Q: The target comes from Phascolarctobacterium and is annotated as a replicative helicase inhibitor G39P N-terminal domain-containing protein. The sequence may be one domain of it: MERPYVFMQRALVTFKAAGLHSPLAGPSQEEFWLQLWVERYGALEASLFTGCVKKLAGERYFPRLHDMDEAVQDAQKRLLLARRRTQEHRADCHEPDLFDQANSKRRVRELIEHLEKKFTLAAGQ

The starting binder is a nanobody, numbered sequentially rather than by an antibody scheme: EVKLVESGGGLVQPGGSLRLSCAASGSLSSLGLMGWYRQTPGKQRDLVADILSSGSTSYGDSVKGRFTISRDNTKNTVYLQMNSLKPEDTAVYYCYGMDRDVDEYWGQGTQVTVSS

Backbone model:
């Protein structure tokens, strides 16, 4: 698994390759930006991070922290809503067998716990 | 509004030393990158040295080994110790900072003159 610093370097390259005008005039400014992004986003799950970077690369301007914060919050919200829809689908489509219902609740609790750990580390900063 | 306040410039003989100071004033104290650039008439500003709040430093090639940058994070202040000064170090020295929103800040400049 790649280190968070490598992900942030890849993000910077992605924004430049997308033609977004970088405000980072030299190596020290880029190093500072990389440290900011590691501190704030380094704990994000890799696919969520990469998806947010790709979305922002399609925008008009080089992203500020608040642009990425909003993208992350939107992605996290979509994950939570998708989990609720899956949970509702299972409850509707499956006749409640006591075994099935208990098993479904356990699996949902495990998924929620997993996602909360990933997002709590990112959001806590 | 953040303002950078410089001090310590002046006239010194070759081989001498000077220490520049720069403090961020106002309510914003979290400049994560601070440093110094210098400019001679008719030329672009060149990096002299900078330092991140983490302590990571960078130096221009012409000043390595002679100049030392440091910072006091509790005072949001950056220092430049300039030793073994040469006539080619004569320039206006500008304090520089970048905040967490990647906005740049510049001081008014202080003259350093190295002359016999």

Where do they meet?

A: The site is a helical stretch of the target, including Ser28, Gln29 and Phe32, flanked by loops carrying Pro23 and Arg64. The nanobody covers it with its three CDR loops and framework Tyr37. All structures and binding effects here are computed, not measured.

Q: What does Ser58→Leu/Asp99→Val/Arg100→Trp do to the binder?

A: It ranks worse than the start and has no reliable pose. CDR2's Ser58 and CDR3's Asp99 only graze the target, while Arg100 packs against target Leu36 and forms a salt bridge with Glu39. Tryptophan cannot make that bridge, but no single change can be blamed.

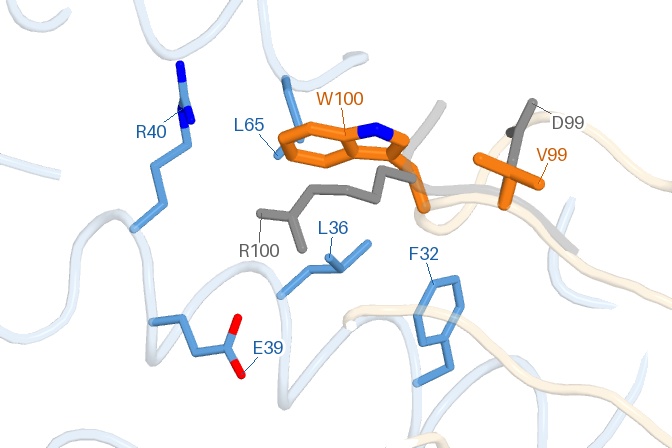
Arg100→Trp/Asp99→Val overlaid on the earlier pose near target Phe32, Leu36 and Glu39, with old side chains gray, new ones orange and target residues blue. Throughout, dashed lines are the polar contacts of just the one model drawn; the text goes by what most predictions agree on, which may be fewer bonds.

Q: And Leu33→Phe, in CDR1?

A: This variant ranks far lower than the start. Leu33 nestles against target Ser28, Gln29 and Phe32, whereas phenylalanine leaves the pose uncertain. Both are hydrophobic, so the rigid ring may simply not fit.

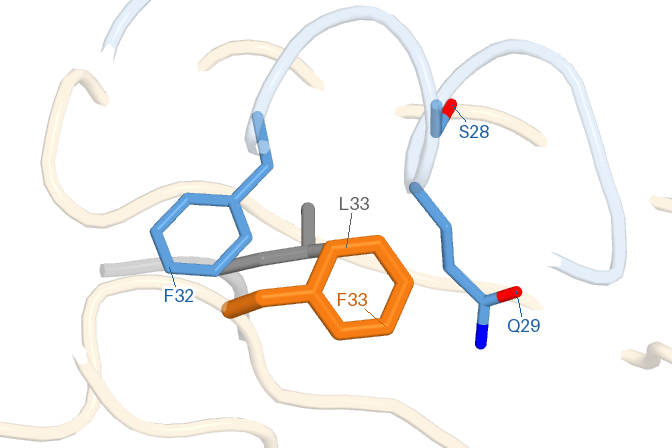
Leu33→Phe beside target Ser28, Gln29 and Phe32.

Q: How does Ser58→Asn/Arg100→Glu/Val102→Phe fare?

A: It is predicted to stabilize the complex and becomes the running best. Asn58 reaches target Ser28 with a hydrogen bond. Glu100 gives up the salt bridge but still leans on target Leu36. In CDR3, where Val102 touches only target Pro23, phenylalanine packs against Leu24, Phe32, Trp33 and Leu36. Covering that hydrophobic patch plausibly helps, though the three changes share the credit.

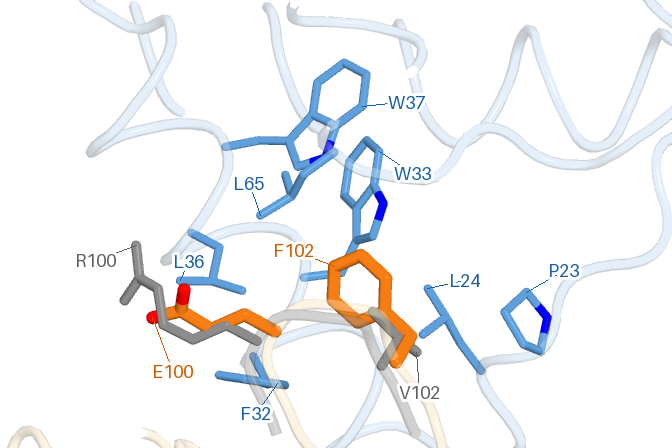
Val102→Phe/Arg100→Glu near target Leu24, Phe32, Trp33 and Leu36.

Q: What about Asp50→Asn/Tyr96→Phe/Asp99→Glu?

A: It is far inferior to the running best by the score, with no dependable pose. CDR2's Asp50 hydrogen-bonds to target Ser28, and CDR3's Tyr96 to Gln29, while Asp99 hardly touches the target. Asparagine removes a charge and phenylalanine a hydroxyl, so either bond could suffer, but the effects cannot be separated.

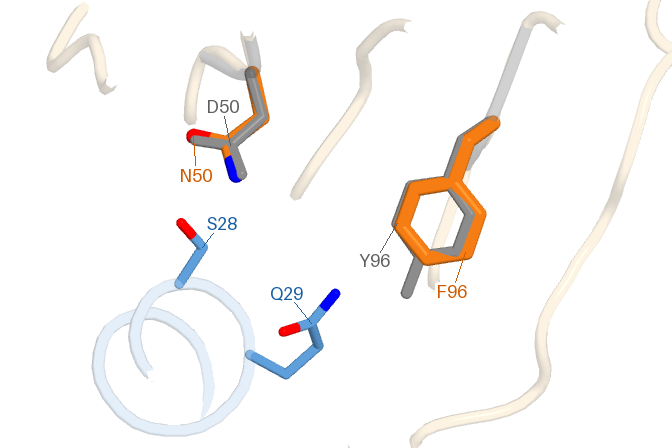
Asp50→Asn/Tyr96→Phe overlaid on the earlier pose at target Ser28 and Gln29.

Q: And Gly32→Leu, in CDR1?

A: It ranks far worse. The binder's Gly32 just brushes the target's Phe32, and with leucine no convincing pose emerges. A side chain may crowd the helix, or the loop may need glycine's backbone freedom.

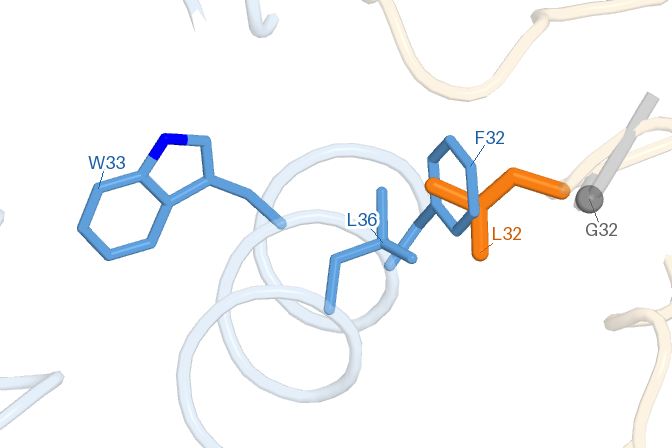
Gly32→Leu overlaid on the earlier pose near target Phe32, Trp33 and Leu36.

Q: What happens with Phe102→Gln?

A: The change is predicted to destabilize the complex. Glutamine packs only against target Pro23, abandoning Leu24, Phe32, Trp33 and Leu36. A polar amide seems a poor partner for this greasy patch.

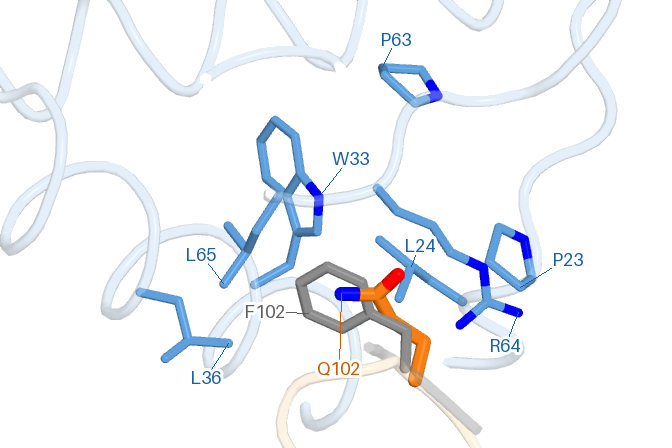
Phe102→Gln near target Pro23, Leu24, Trp33 and Leu36.

Q: How about Gly32→Tyr?

A: It ranks far below the running best. Glycine's light touch on target Phe32 gives way to an unsettled pose. Aromatic and aliphatic replacements fare alike, suggesting that this position has little tolerance for bulk.

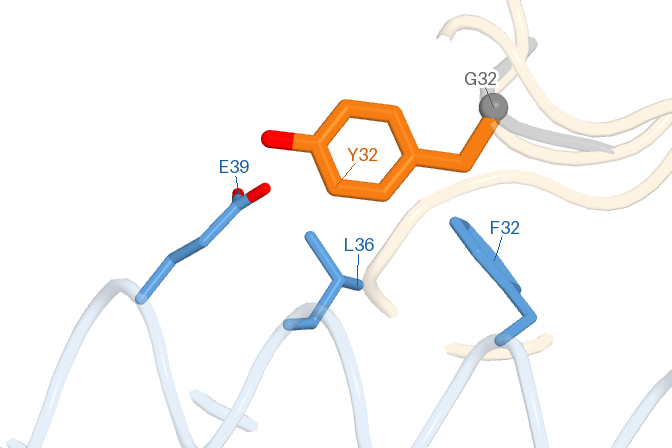
Gly32→Tyr overlaid on the earlier pose near target Phe32, Leu36 and Glu39.

Q: And Asp101→Tyr, in CDR3?

A: By the score, it is inferior. Asp101 only skims target Arg64 in the running best, and tyrosine makes no lasting contact. So small a difference does not explain the result, although losing a negative charge near arginine might matter.

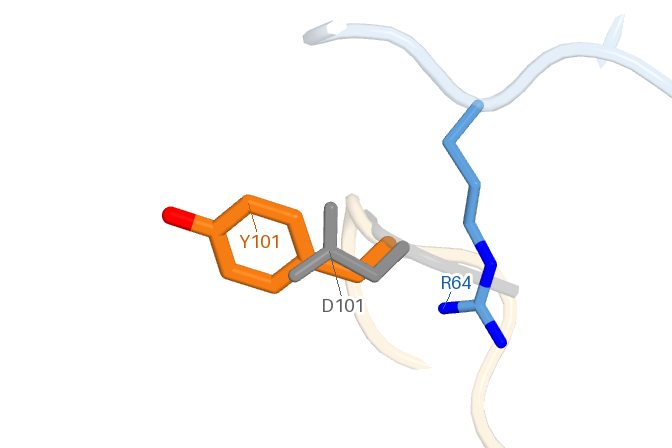
Asp101→Tyr beside target Arg64.

Q: What does Asn58→Ile do?

A: It ranks higher and is carried forward as the running best. Isoleucine trades the hydrogen bond to target Ser28 for packing against that residue. Elsewhere in CDR2, Asp50 now packs against Ser28 too, Leu52 reaches target Gln35, and Ser56 hydrogen-bonds to Gln35. The branched side chain may seat the whole loop more snugly.

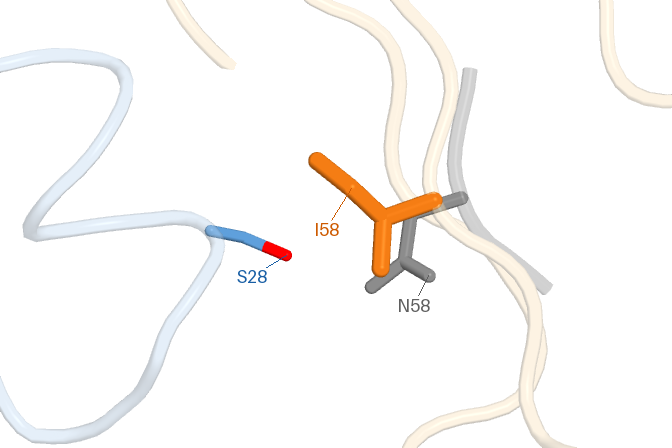
Asn58→Ile beside target Ser28.

Q: And Leu33→Tyr?

A: It is predicted to destabilize the complex greatly. Leucine's fit against target Ser28, Gln29 and Phe32 is replaced by a doubtful pose. As with phenylalanine, the ring is probably too bulky, and a hydroxyl offers no rescue.

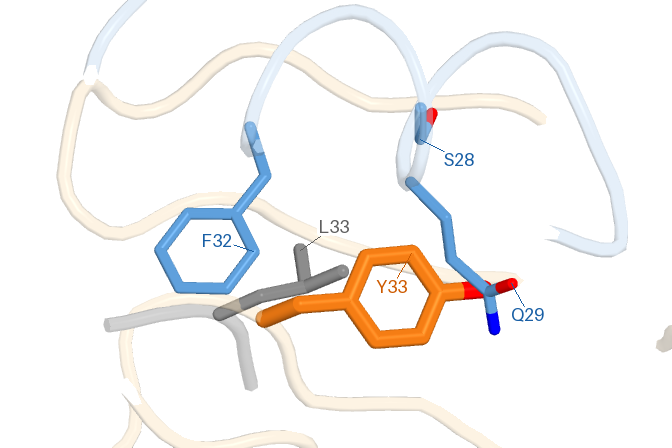
Leu33→Tyr beside target Ser28, Gln29 and Phe32.

Q: What comes of Asp50→Tyr/Ser56→Leu/Met98→Trp?

A: The variant ranks far worse and cannot be placed with confidence. It replaces the binder's hydrogen-bond partners for target Ser28 and Gln35, along with CDR3's Met98, which lies against target Gln29 and Phe32. All three side chains grow, so crowding and lost bonds are both possible causes.

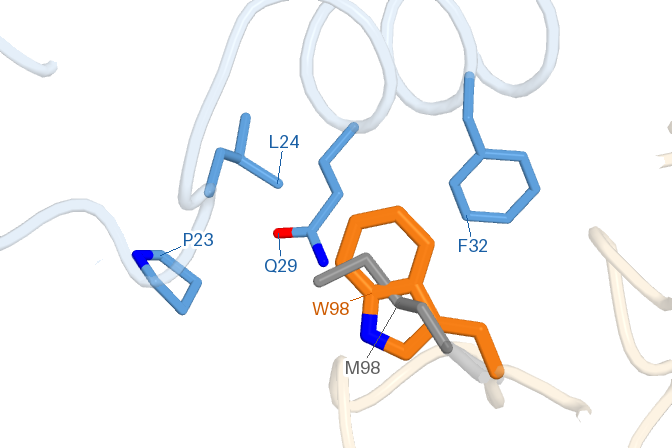
Met98→Trp near target Pro23, Leu24, Gln29 and Phe32.

Q: How does Tyr96→His compare?

A: It ranks much lower. Tyrosine hydrogen-bonds to target Gln29, which histidine scarcely touches. Histidine can form hydrogen bonds, but it is shorter and probably cannot reach as far as tyrosine's hydroxyl.

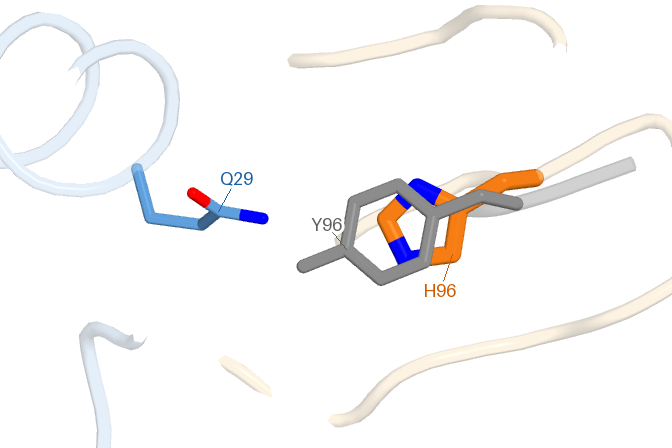
Tyr96→His beside target Gln29.

Q: And Asp50→Leu?

A: The score finds it far inferior. Aspartate both packs against and hydrogen-bonds to target Ser28, while leucine yields no trustworthy pose. Leucine is roughly the same shape but cannot accept a hydrogen bond, which suggests that the carboxylate matters.

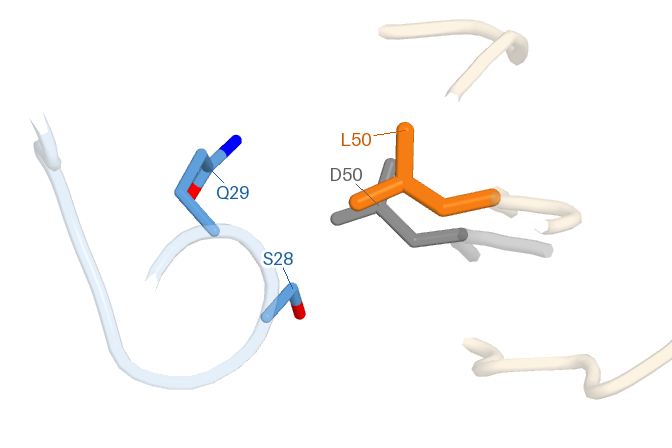
Asp50→Leu beside target Ser28 and Gln29.

Q: What about Met98→Gly?

A: A large destabilization of the complex is predicted. Packing against target Gln29 and Phe32 shrinks to a faint touch on Phe32. Further along CDR3, Asp101 loses a backbone hydrogen bond to target Arg64, Asp103 loses its salt bridge to Arg64, and Phe102 leaves target Leu36. Methionine appears both to fill space and to brace the loop.

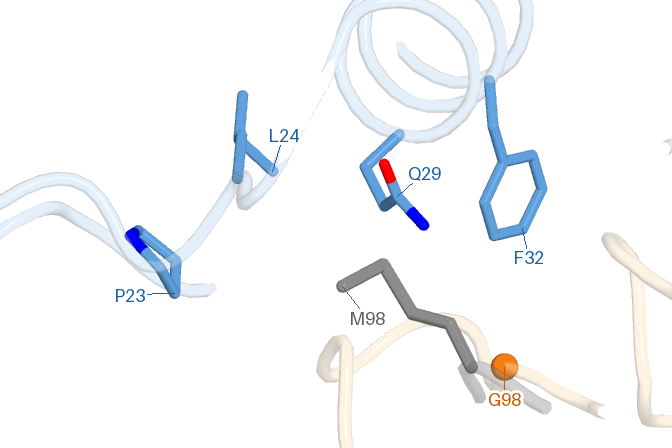
Met98→Gly near target Pro23, Leu24, Gln29 and Phe32.

Q: And Phe102→Leu?

A: It ranks better, becoming the running best. Leucine keeps the contacts that phenylalanine has by now with target Pro23, Leu24 and Trp33, and exchanges Phe32 and Leu36 for Phe62 and Arg64. The binder's Asp103 loses its salt bridge to Arg64. A smaller, still hydrophobic side chain may fit between the target's loops well enough to offset that loss.

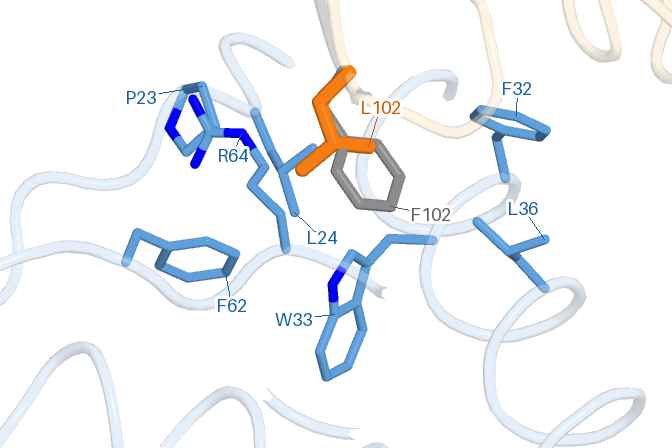
Phe102→Leu among target Pro23, Leu24, Phe32, Trp33, Leu36, Phe62 and Arg64.

Q: What does Leu33→Lys/Tyr96→Asp/Glu100→Phe do?

A: It ranks far lower, and its pose is unresolved. Lysine brings charge to Leu33's snug spot, aspartate is probably too short for Tyr96's bond to target Gln29, and phenylalanine adds bulk where Glu100 meets target Leu36. Their separate effects are unknown.

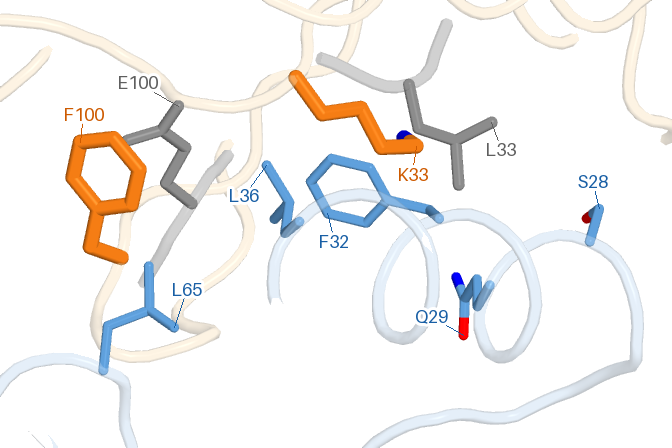
Leu33→Lys/Glu100→Phe near target Ser28, Gln29, Phe32 and Leu36.

Q: Which design is best overall?

A: The one carrying Ser58→Ile/Arg100→Glu/Val102→Leu. It ranks far better than the start, and its interface is predicted with confidence. Its sequence is: EVKLVESGGGLVQPGGSLRLSCAASGSLSSLGLMGWYRQTPGKQRDLVADILSSGSTIYGDSVKGRFTISRDNTKNTVYLQMNSLKPEDTAVYYCYGMDEDLDEYWGQGTQVTVSS

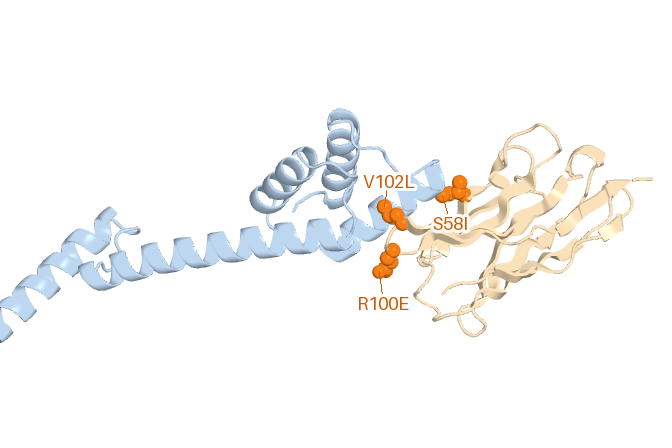
The whole final complex, with the target pale blue, the binder pale orange and side chains that differ from the start as orange spheres.

Q: What does this target want from a binder?

A: The predictions favor hydrogen-bond partners for the polar residues of the target's helix: binder Asp50 for Ser28, Tyr37 and Tyr96 for Gln29, and Ser54 and Ser56 for Gln35. Around these they favor moderately sized nonpolar side chains, with binder Leu33 and Met98 against target Gln29 and Phe32, and Ile58 against Ser28. At binder position 102 they prefer leucine to phenylalanine, and phenylalanine to glutamine, for the patch around target Pro23, Leu24 and Trp33. The salt bridges to target Glu39 and Arg64 appear dispensable, though the binder's Asp101 keeps a backbone hydrogen bond to Arg64.

On the binder, the predictions argue against bulk at Gly32, aromatic rings at Leu33, tyrosine at Asp101, a nonpolar replacement for Asp50, and shortening Tyr96 or Met98.